The target was the bacterial PTS fructose transporter subunit IIA.

Target sequence: MKISDILKLDAIIADLKANNKSEIIKELSQAVAPVAGAEARDVTTVLMERENLGSTGIGGGIAIPHGKLDTVQSIAVGFGRSIKGVEFDSLDNRPVHLFFVLLTPEHSTGGHLKVLAQISKLLKTDQFKERLLSAGSTEQIHGIILENDEEF

Starting minibinder sequence: SELKRMIREKQAKIEALIAELKGLSGEAGELAQSMYNRVLQEMARMVAKYGPDNPGALLDMVMDLAILIDLIEMMIERAKQ

Computed backbone of the complex, before any changes:
Amino acid sequence: MKISDILKLDAIIADLKANNKSEIIKELSQAVAPVAGAEARDVTTVLMERENLGSTGIGGGIAIPHGKLDTVQSIAVGFGRSIKGVEFDSLDNRPVHLFFVLLTPEHSTGGHLKVLAQISKLLKTDQFKERLLSAGSTEQIHGIILENDEEF
Amino acid sequence: SELKRMIREKQAKIEALIAELKGLSGEAGELAQSMYNRVLQEMARMVAKYGPDNPGALLDMVMDLAILIDLIEMMIERAKQ
């Protein structure tokens, strides 16, 4: 399984507009909910519930908002880029520019760990982050992820 | 439980990695310590909300710790360059 197999073009936002955590989570939820087969309101709720326990801004300008939802039948991934950056209470106190959203079925016991581990590995490469930040379209973002994607 | 064992193992690894990083860079080591302290507070809130044995919460804690390990390992690699 690769991240590119589950990340649909329609769940990519090349230019996030929101300026704060709650609005950015709502904007990401609206993009990922249709491909997940879920209601955007329900996605926002579970992502914010996880955020309230502690930020998913892992540092380096990256956040991985995630949650479990009963109506999700299979793992769904979304992606968003904020060119200006969003204050996200990240672990290193820097703004977040790159968001990977992960939704998993409620009963899943380990599948999302593999996906998060893969996302984390991709984000270790500074060139990968720089290419995502400079991409000109959703199609280019998707292509960059495809090129750097590995089986997991 | 297996998840609790995984949590303890990852915490021990993070503590060892922070010690290594402090030896390479005091500033980076302090940042990694601060990040770890925040993750521990998040885990405590998960336990308070869901109880100490909730499988979903335990899995989320394992995930947060695994991500932090990867980040601290990257900080160590950069400190060596």

All structures and effects described here came from computation, with the interfaces modelled and scored rather than tested by experiment.

The first candidate changed the binder's Y to V at position 50 and ranked lower than the starting design, which remained the running best. Y50, on helix 2, had only grazed the target's L53, yet with valine the binder could not be placed reliably. So marginal a contact did not explain the loss.

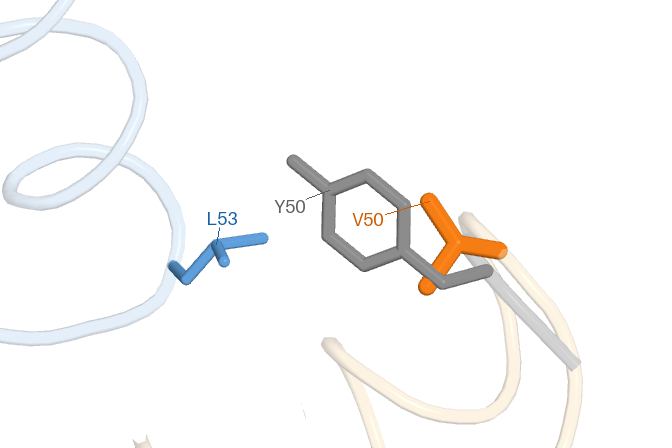
Y to V at position 50 beside target L53, with the old side chain gray, the new one orange and the target blue. In every panel, a dashed line is a polar contact in that particular model; the text counts only contacts that most of the models share.

Three mutations on helix 3, L to T at position 59, D to Q at position 70 and R to N at position 78, together scored below the starting design. L59 had rested against target T109, H112 and L113, D70 had bonded to target S120 and K124, and R78 had paired with target D126. No dependable pose emerged. Losing nonpolar surface and salt bridges at once may have been costly, but no single mutation could be blamed.

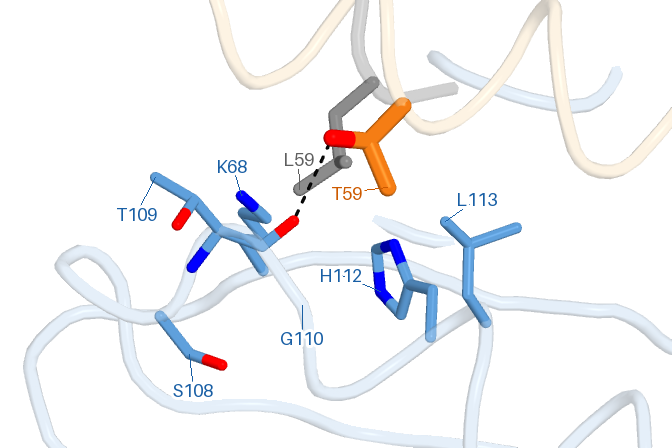
L to T at position 59, with target T109, H112 and L113.

With Y to L at position 50 and M to Y at position 63, the score was essentially unchanged, and neither mutation was kept. Leucine skimmed target L53 much as tyrosine had. On helix 3, Y63 retained methionine's contacts with target L113 and L116, gave up H66 and H112, and hydrogen-bonded to S120. The binder's D70 lost its own bond to that serine, so gains and losses may have cancelled.

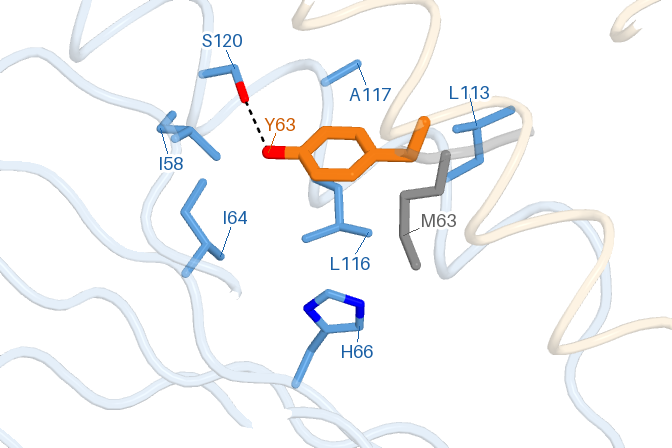
M to Y at position 63, with target H66, L113, L116 and S120.

The next candidate combined R to S at position 38, R to I at position 45 and D to E at position 64, and was predicted to diminish binding sharply. R38 had formed a salt bridge with target D89 and hydrogen bonds to the loop backbone of D89, S90 and L91, a network that serine is too short to reproduce. R45 had bonded to the backbone of target L53, and D64 had paired with target R50. The variant had no trustworthy pose, and the damage could not be apportioned.

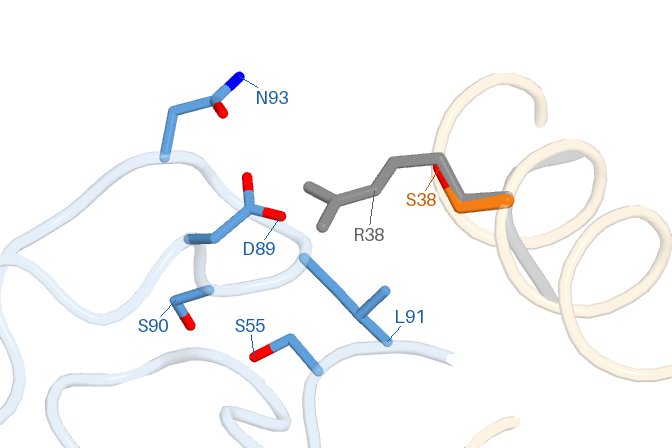
R to S at position 38, overlaid on the earlier design's pose, with target D89, S90 and L91.

Changing E to Q at position 42 improved the modelled interface and gave a new running best. This helix 2 glutamate had paired with target R50, touched L53 and G54, and bonded to the backbone of S55; glutamine kept only the G54 contact. The contacts did not explain the gain. Possibly, with binder D60 and D64 already engaging target R50, another carboxylate cost more to desolvate than it returned.

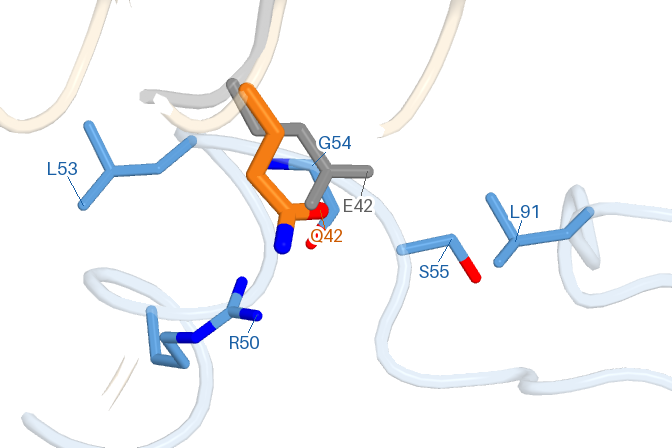
E to Q at position 42, with target R50, L53, G54 and S55.

A candidate carrying M to F at position 35, R to Q at position 38 and D to L at position 60 ranked far lower than the running best. M35 had lain against target L91 and D92, R38 had gripped the same loop, and D60 had bonded to target R50 and H66. The binder's placement became uncertain. Removing charged anchors from both helices was a plausible cause, although the bulkier F35 could have contributed.

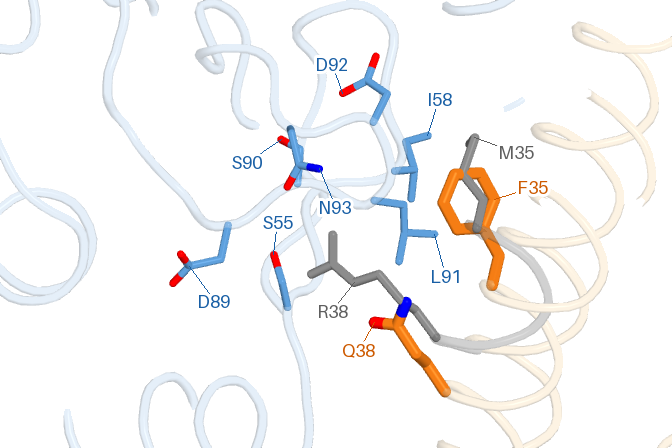
R to Q at position 38 and M to F at position 35, with the target loop from D89 to N93.

M to Y at position 46, on helix 2, scored level with the running best and was not retained. Methionine had leaned on target R50, whereas tyrosine hydrogen-bonded to it and touched L53. Meanwhile binder D60 lost its bonds to target R50 and H66, suggesting that one polar partner had simply displaced another.

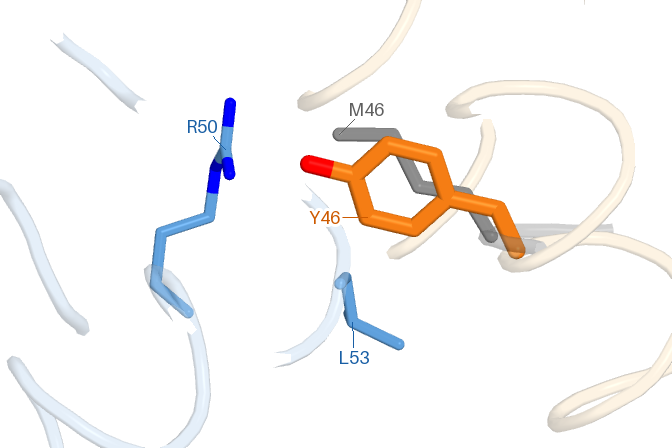
M to Y at position 46, with target R50 and L53.

I to V at position 67, on helix 3, made no appreciable difference to the ranking, so isoleucine stayed. Both branched side chains reached target I58, and that contact apparently tolerated the loss of one carbon.

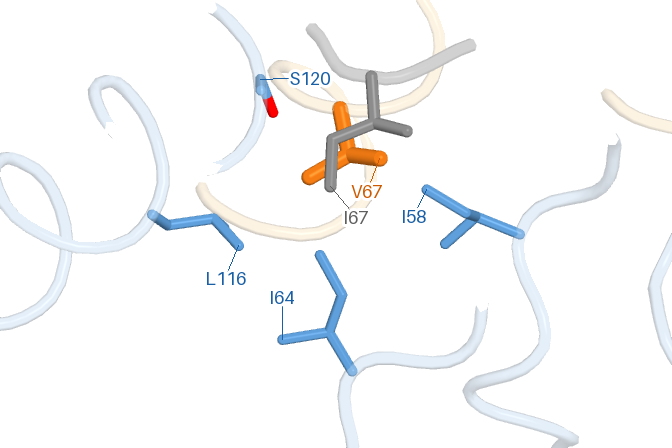
I to V at position 67, with target I58, I64 and L116.

Together, R to F at position 45, I to K at position 67 and D to A at position 70 scored about the same as the running best and were set aside. F45 still touched target L53 but lost the backbone hydrogen bond, and A70 lost the salt bridge to target K124. K67 stretched across target I58, I64 and L116 while bringing its positive charge near R50. Broader packing may have offset the polar losses and the repulsion.

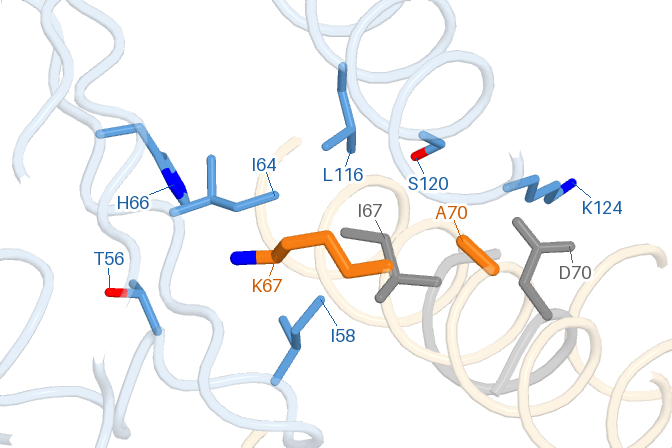
I to K at position 67 and D to A at position 70, with target I58, I64, L116, S120 and K124.

The pair G to N at position 56 and L to Q at position 71 was predicted to boost binding greatly, and this candidate became the running best. Glycine, early in helix 3, had scarcely reached target K68, whereas asparagine lay against it and formed a hydrogen bond. Q71, like leucine, only brushed the target loop around I58 and G59, and binder E73 gained a salt bridge to target K124. The new bond at position 56 was the most visible explanation, though neither mutation was tested alone.

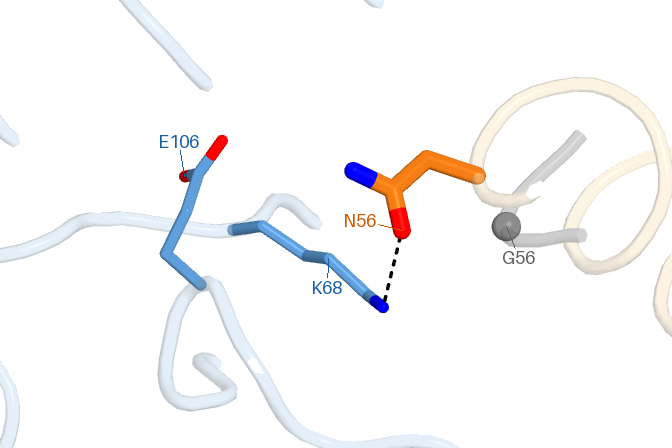
G to N at position 56, with target K68 and E106.

M to G at position 63 was superior by the score and was carried forward. Methionine had sat against target L113 and L116, which glycine hardly reached, and no new contact accounted for the improvement. Removing the side chain might have let the helices settle together more comfortably, but tyrosine had been tolerated here in an earlier pair, so simple crowding was not established.

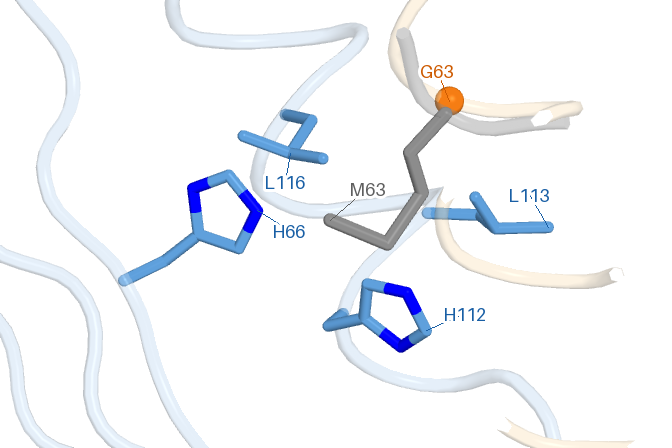
M to G at position 63, with target H66, H112, L113 and L116.

With V to I at position 39, R to Y at position 45 and K to I at position 49, all on helix 2, the modelled interface deteriorated. I39 preserved the contact with target L91, and position 49 stayed peripheral. Y45 touched target L53 without arginine's hydrogen bond to its backbone. Binder M46 and Y50 also closed on that leucine, but the added nonpolar contact apparently did not compensate, and the running best stood.

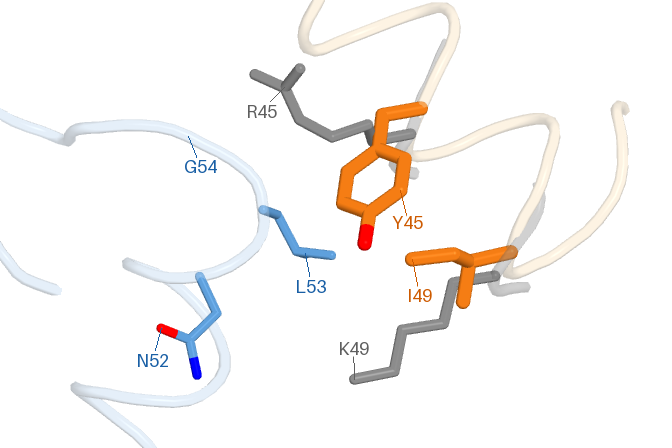
R to Y at position 45 and K to I at position 49, with target N52, L53 and G54.

On its own, L to E at position 59 ranked alongside the running best and did not replace it. Leucine had touched target T109, G110 and L113. Glutamate formed a salt bridge with target K68, bonded to the backbone of G110 and lay against H112 and L113, while binder I67 lost touch with target L116. The new bonds may only have repaid the cost of partly burying a charge.

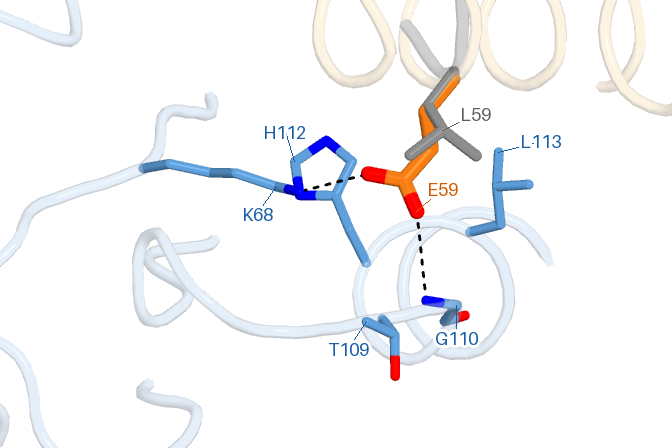
L to E at position 59, with target K68, G110, H112 and L113.

When L to E at position 59 was joined by I to L at position 67 and D to N at position 70, the candidate scored above the running best and took its place. E59 made the same contacts as before. L67 added target I64 to the I58 and L116 that isoleucine had covered. N70 gave up the salt bridge with target K124 but stayed against it and bonded to the backbone of S120, and binder Q71 gained a bond to the backbone of target G59. Since E59 alone had been neutral, the gain probably required one or both of its companions.

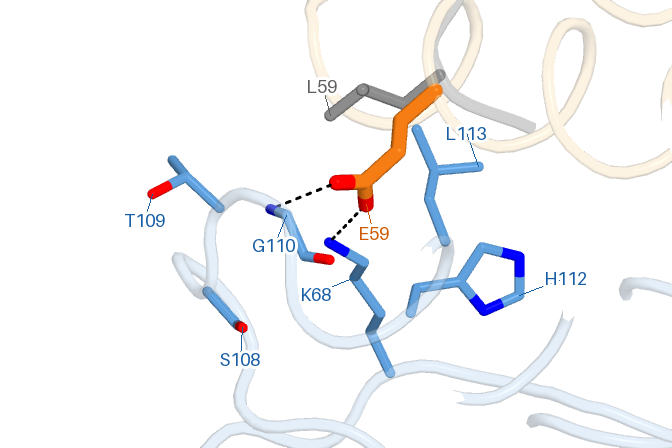
L to E at position 59, with target K68, S108, T109, G110, H112 and L113.

R to K at position 38 left the score about where it was, and arginine was retained. Lysine kept the packing and backbone bond at target L91 and found N93, but lost the interactions with D89 and S90. A long, positively charged hydrogen-bond donor thus seemed sufficient for this loop, even without the salt bridge.

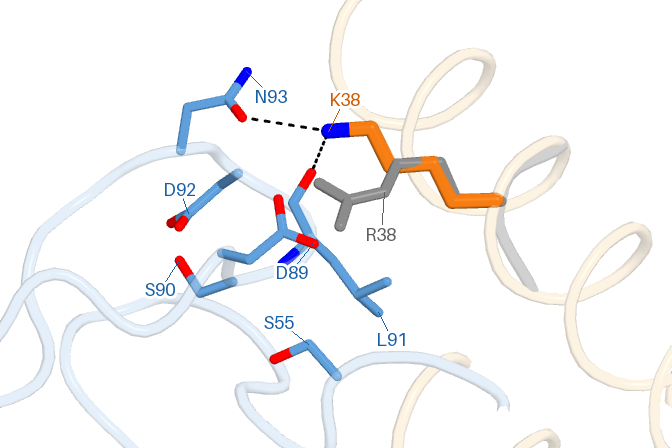
R to K at position 38, with target D89, S90, L91 and N93.

The candidate with L to H at position 31 and N to R at position 70 was inferior by the score. On helix 2, histidine touched target D92 just as leucine had. R70 bonded to target S120 but no longer lay against K124, and binder E73 lost its salt bridge to that lysine. A long cation may have been unwelcome beside it, although an effect of H31 could not be excluded.

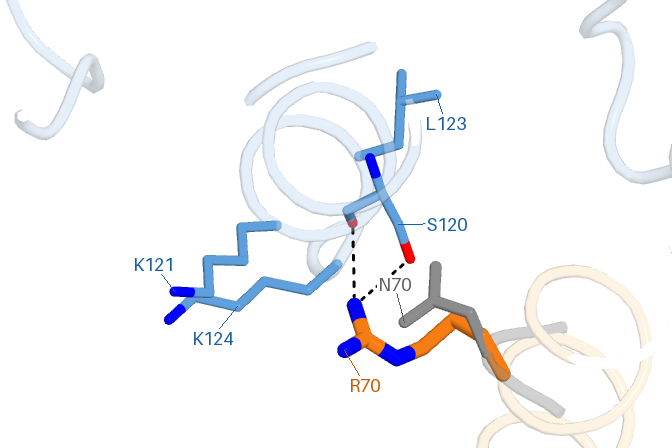
N to R at position 70, with target S120 and K124.

Combining N to T at position 56, Q to E at position 71 and E to I at position 73 was predicted to diminish binding. Each mutation removed a polar interaction. T56 touched target K68 without hydrogen-bonding to it, E71 lost the backbone bond to target G59 and put a negative charge near D92, and I73 could not pair with target K124. Any of these could have contributed, and none of the mutations was kept.

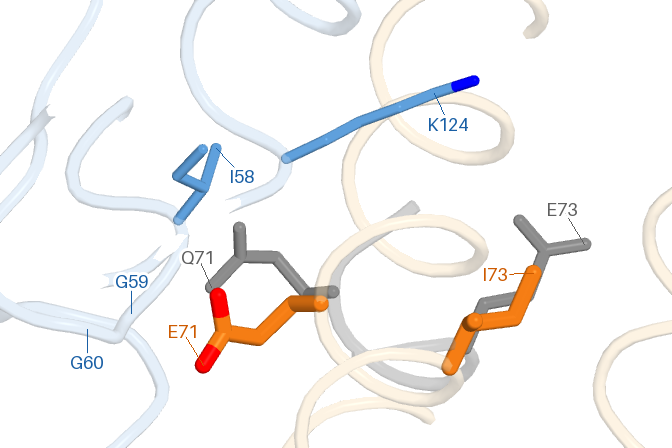
Q to E at position 71 and E to I at position 73, with target I58, G59, G60 and K124.

M to Q at position 46 ranked on a par with the running best, which kept its methionine. The side chain's contact moved from target R50 to L53, which binder Q42 now touched as well. As with tyrosine earlier, the position seemed to accept quite different chemistry.

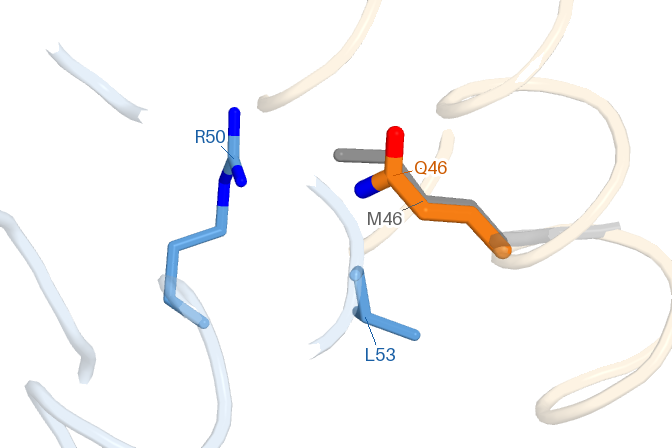
M to Q at position 46, with target R50 and L53.

A to E at position 44, D to L at position 64 and N to Q at position 70 together produced no clear change in score and were not adopted. Position 44, on helix 2, made no lasting contact with either side chain. L64 surrendered the salt bridge to target R50, while Q70 added a bond to the side chain of target S120. Binder D60 gained packing against target R50 and H66, but binder N56 and Q71 lost their hydrogen bonds. In this setting, at least, the lost bonds appeared replaceable.

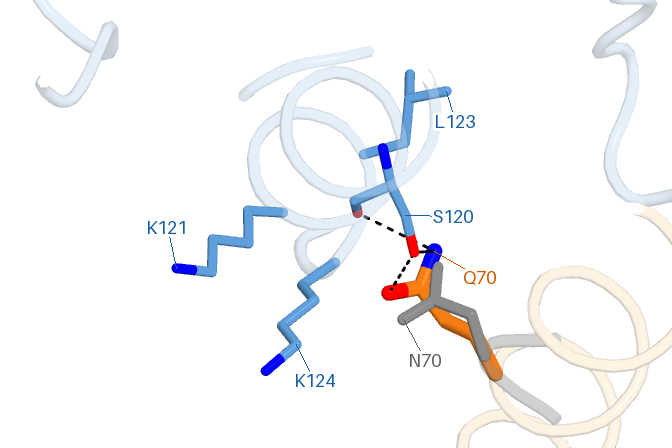
N to Q at position 70, with target S120, L123 and K124.

The best design overall was the candidate that introduced E59, L67 and N70 on top of the inherited Q42, N56, G63 and Q71. It ranked far higher than the start, and its interface was predicted with confidence.

Final sequence: SELKRMIREKQAKIEALIAELKGLSGEAGELAQSMYNRVLQQMARMVAKYGPDNPNALEDMVGDLALLINQIEMMIERAKQ

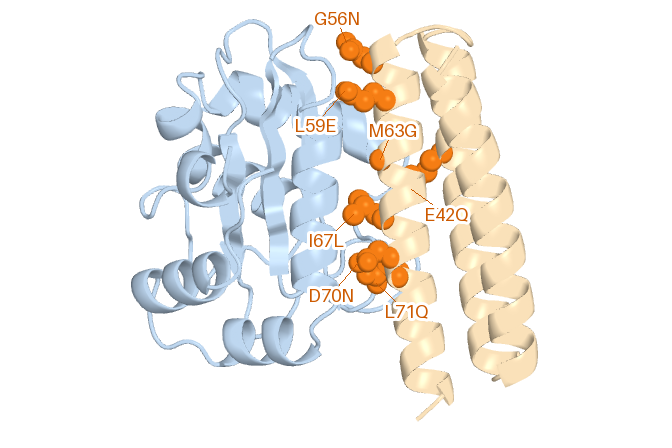
The final complex, with the target pale blue, the binder pale orange and the side chains that differ from the start as orange spheres.

The predictions favored a binder that met this target with two helices, placing polar anchors around modest nonpolar patches. On helix 2, they favored a long positive donor at position 38, arginine or lysine, facing the target loop from D89 to N93, with binder L31, M35 and V39 packed alongside. Neutral glutamine was preferred to glutamate at position 42, R45 supplied a bond to the backbone of target L53, and position 46 was permissive.

On helix 3, the favored arrangement put asparagine at position 56 against target K68, leucine or glutamate at position 59, and aspartate at position 60 against target R50 and H66. Glycine was preferred to methionine at position 63, and an aliphatic stretch at position 67 covered target I58, I64 and L116. Amides at positions 70 and 71 bonded to the target backbone, and an acid at position 73 paired with target K124.

The predictions disfavored valine at binder position 50. They also argued against shorter, uncharged residues at position 38, leucine at position 60, arginine at position 70, a more hydrophobic set at positions 39, 45 and 49, and stripping the polar bonds from positions 56, 71 and 73 together, though each of these latter cautions rested on candidates with several mutations.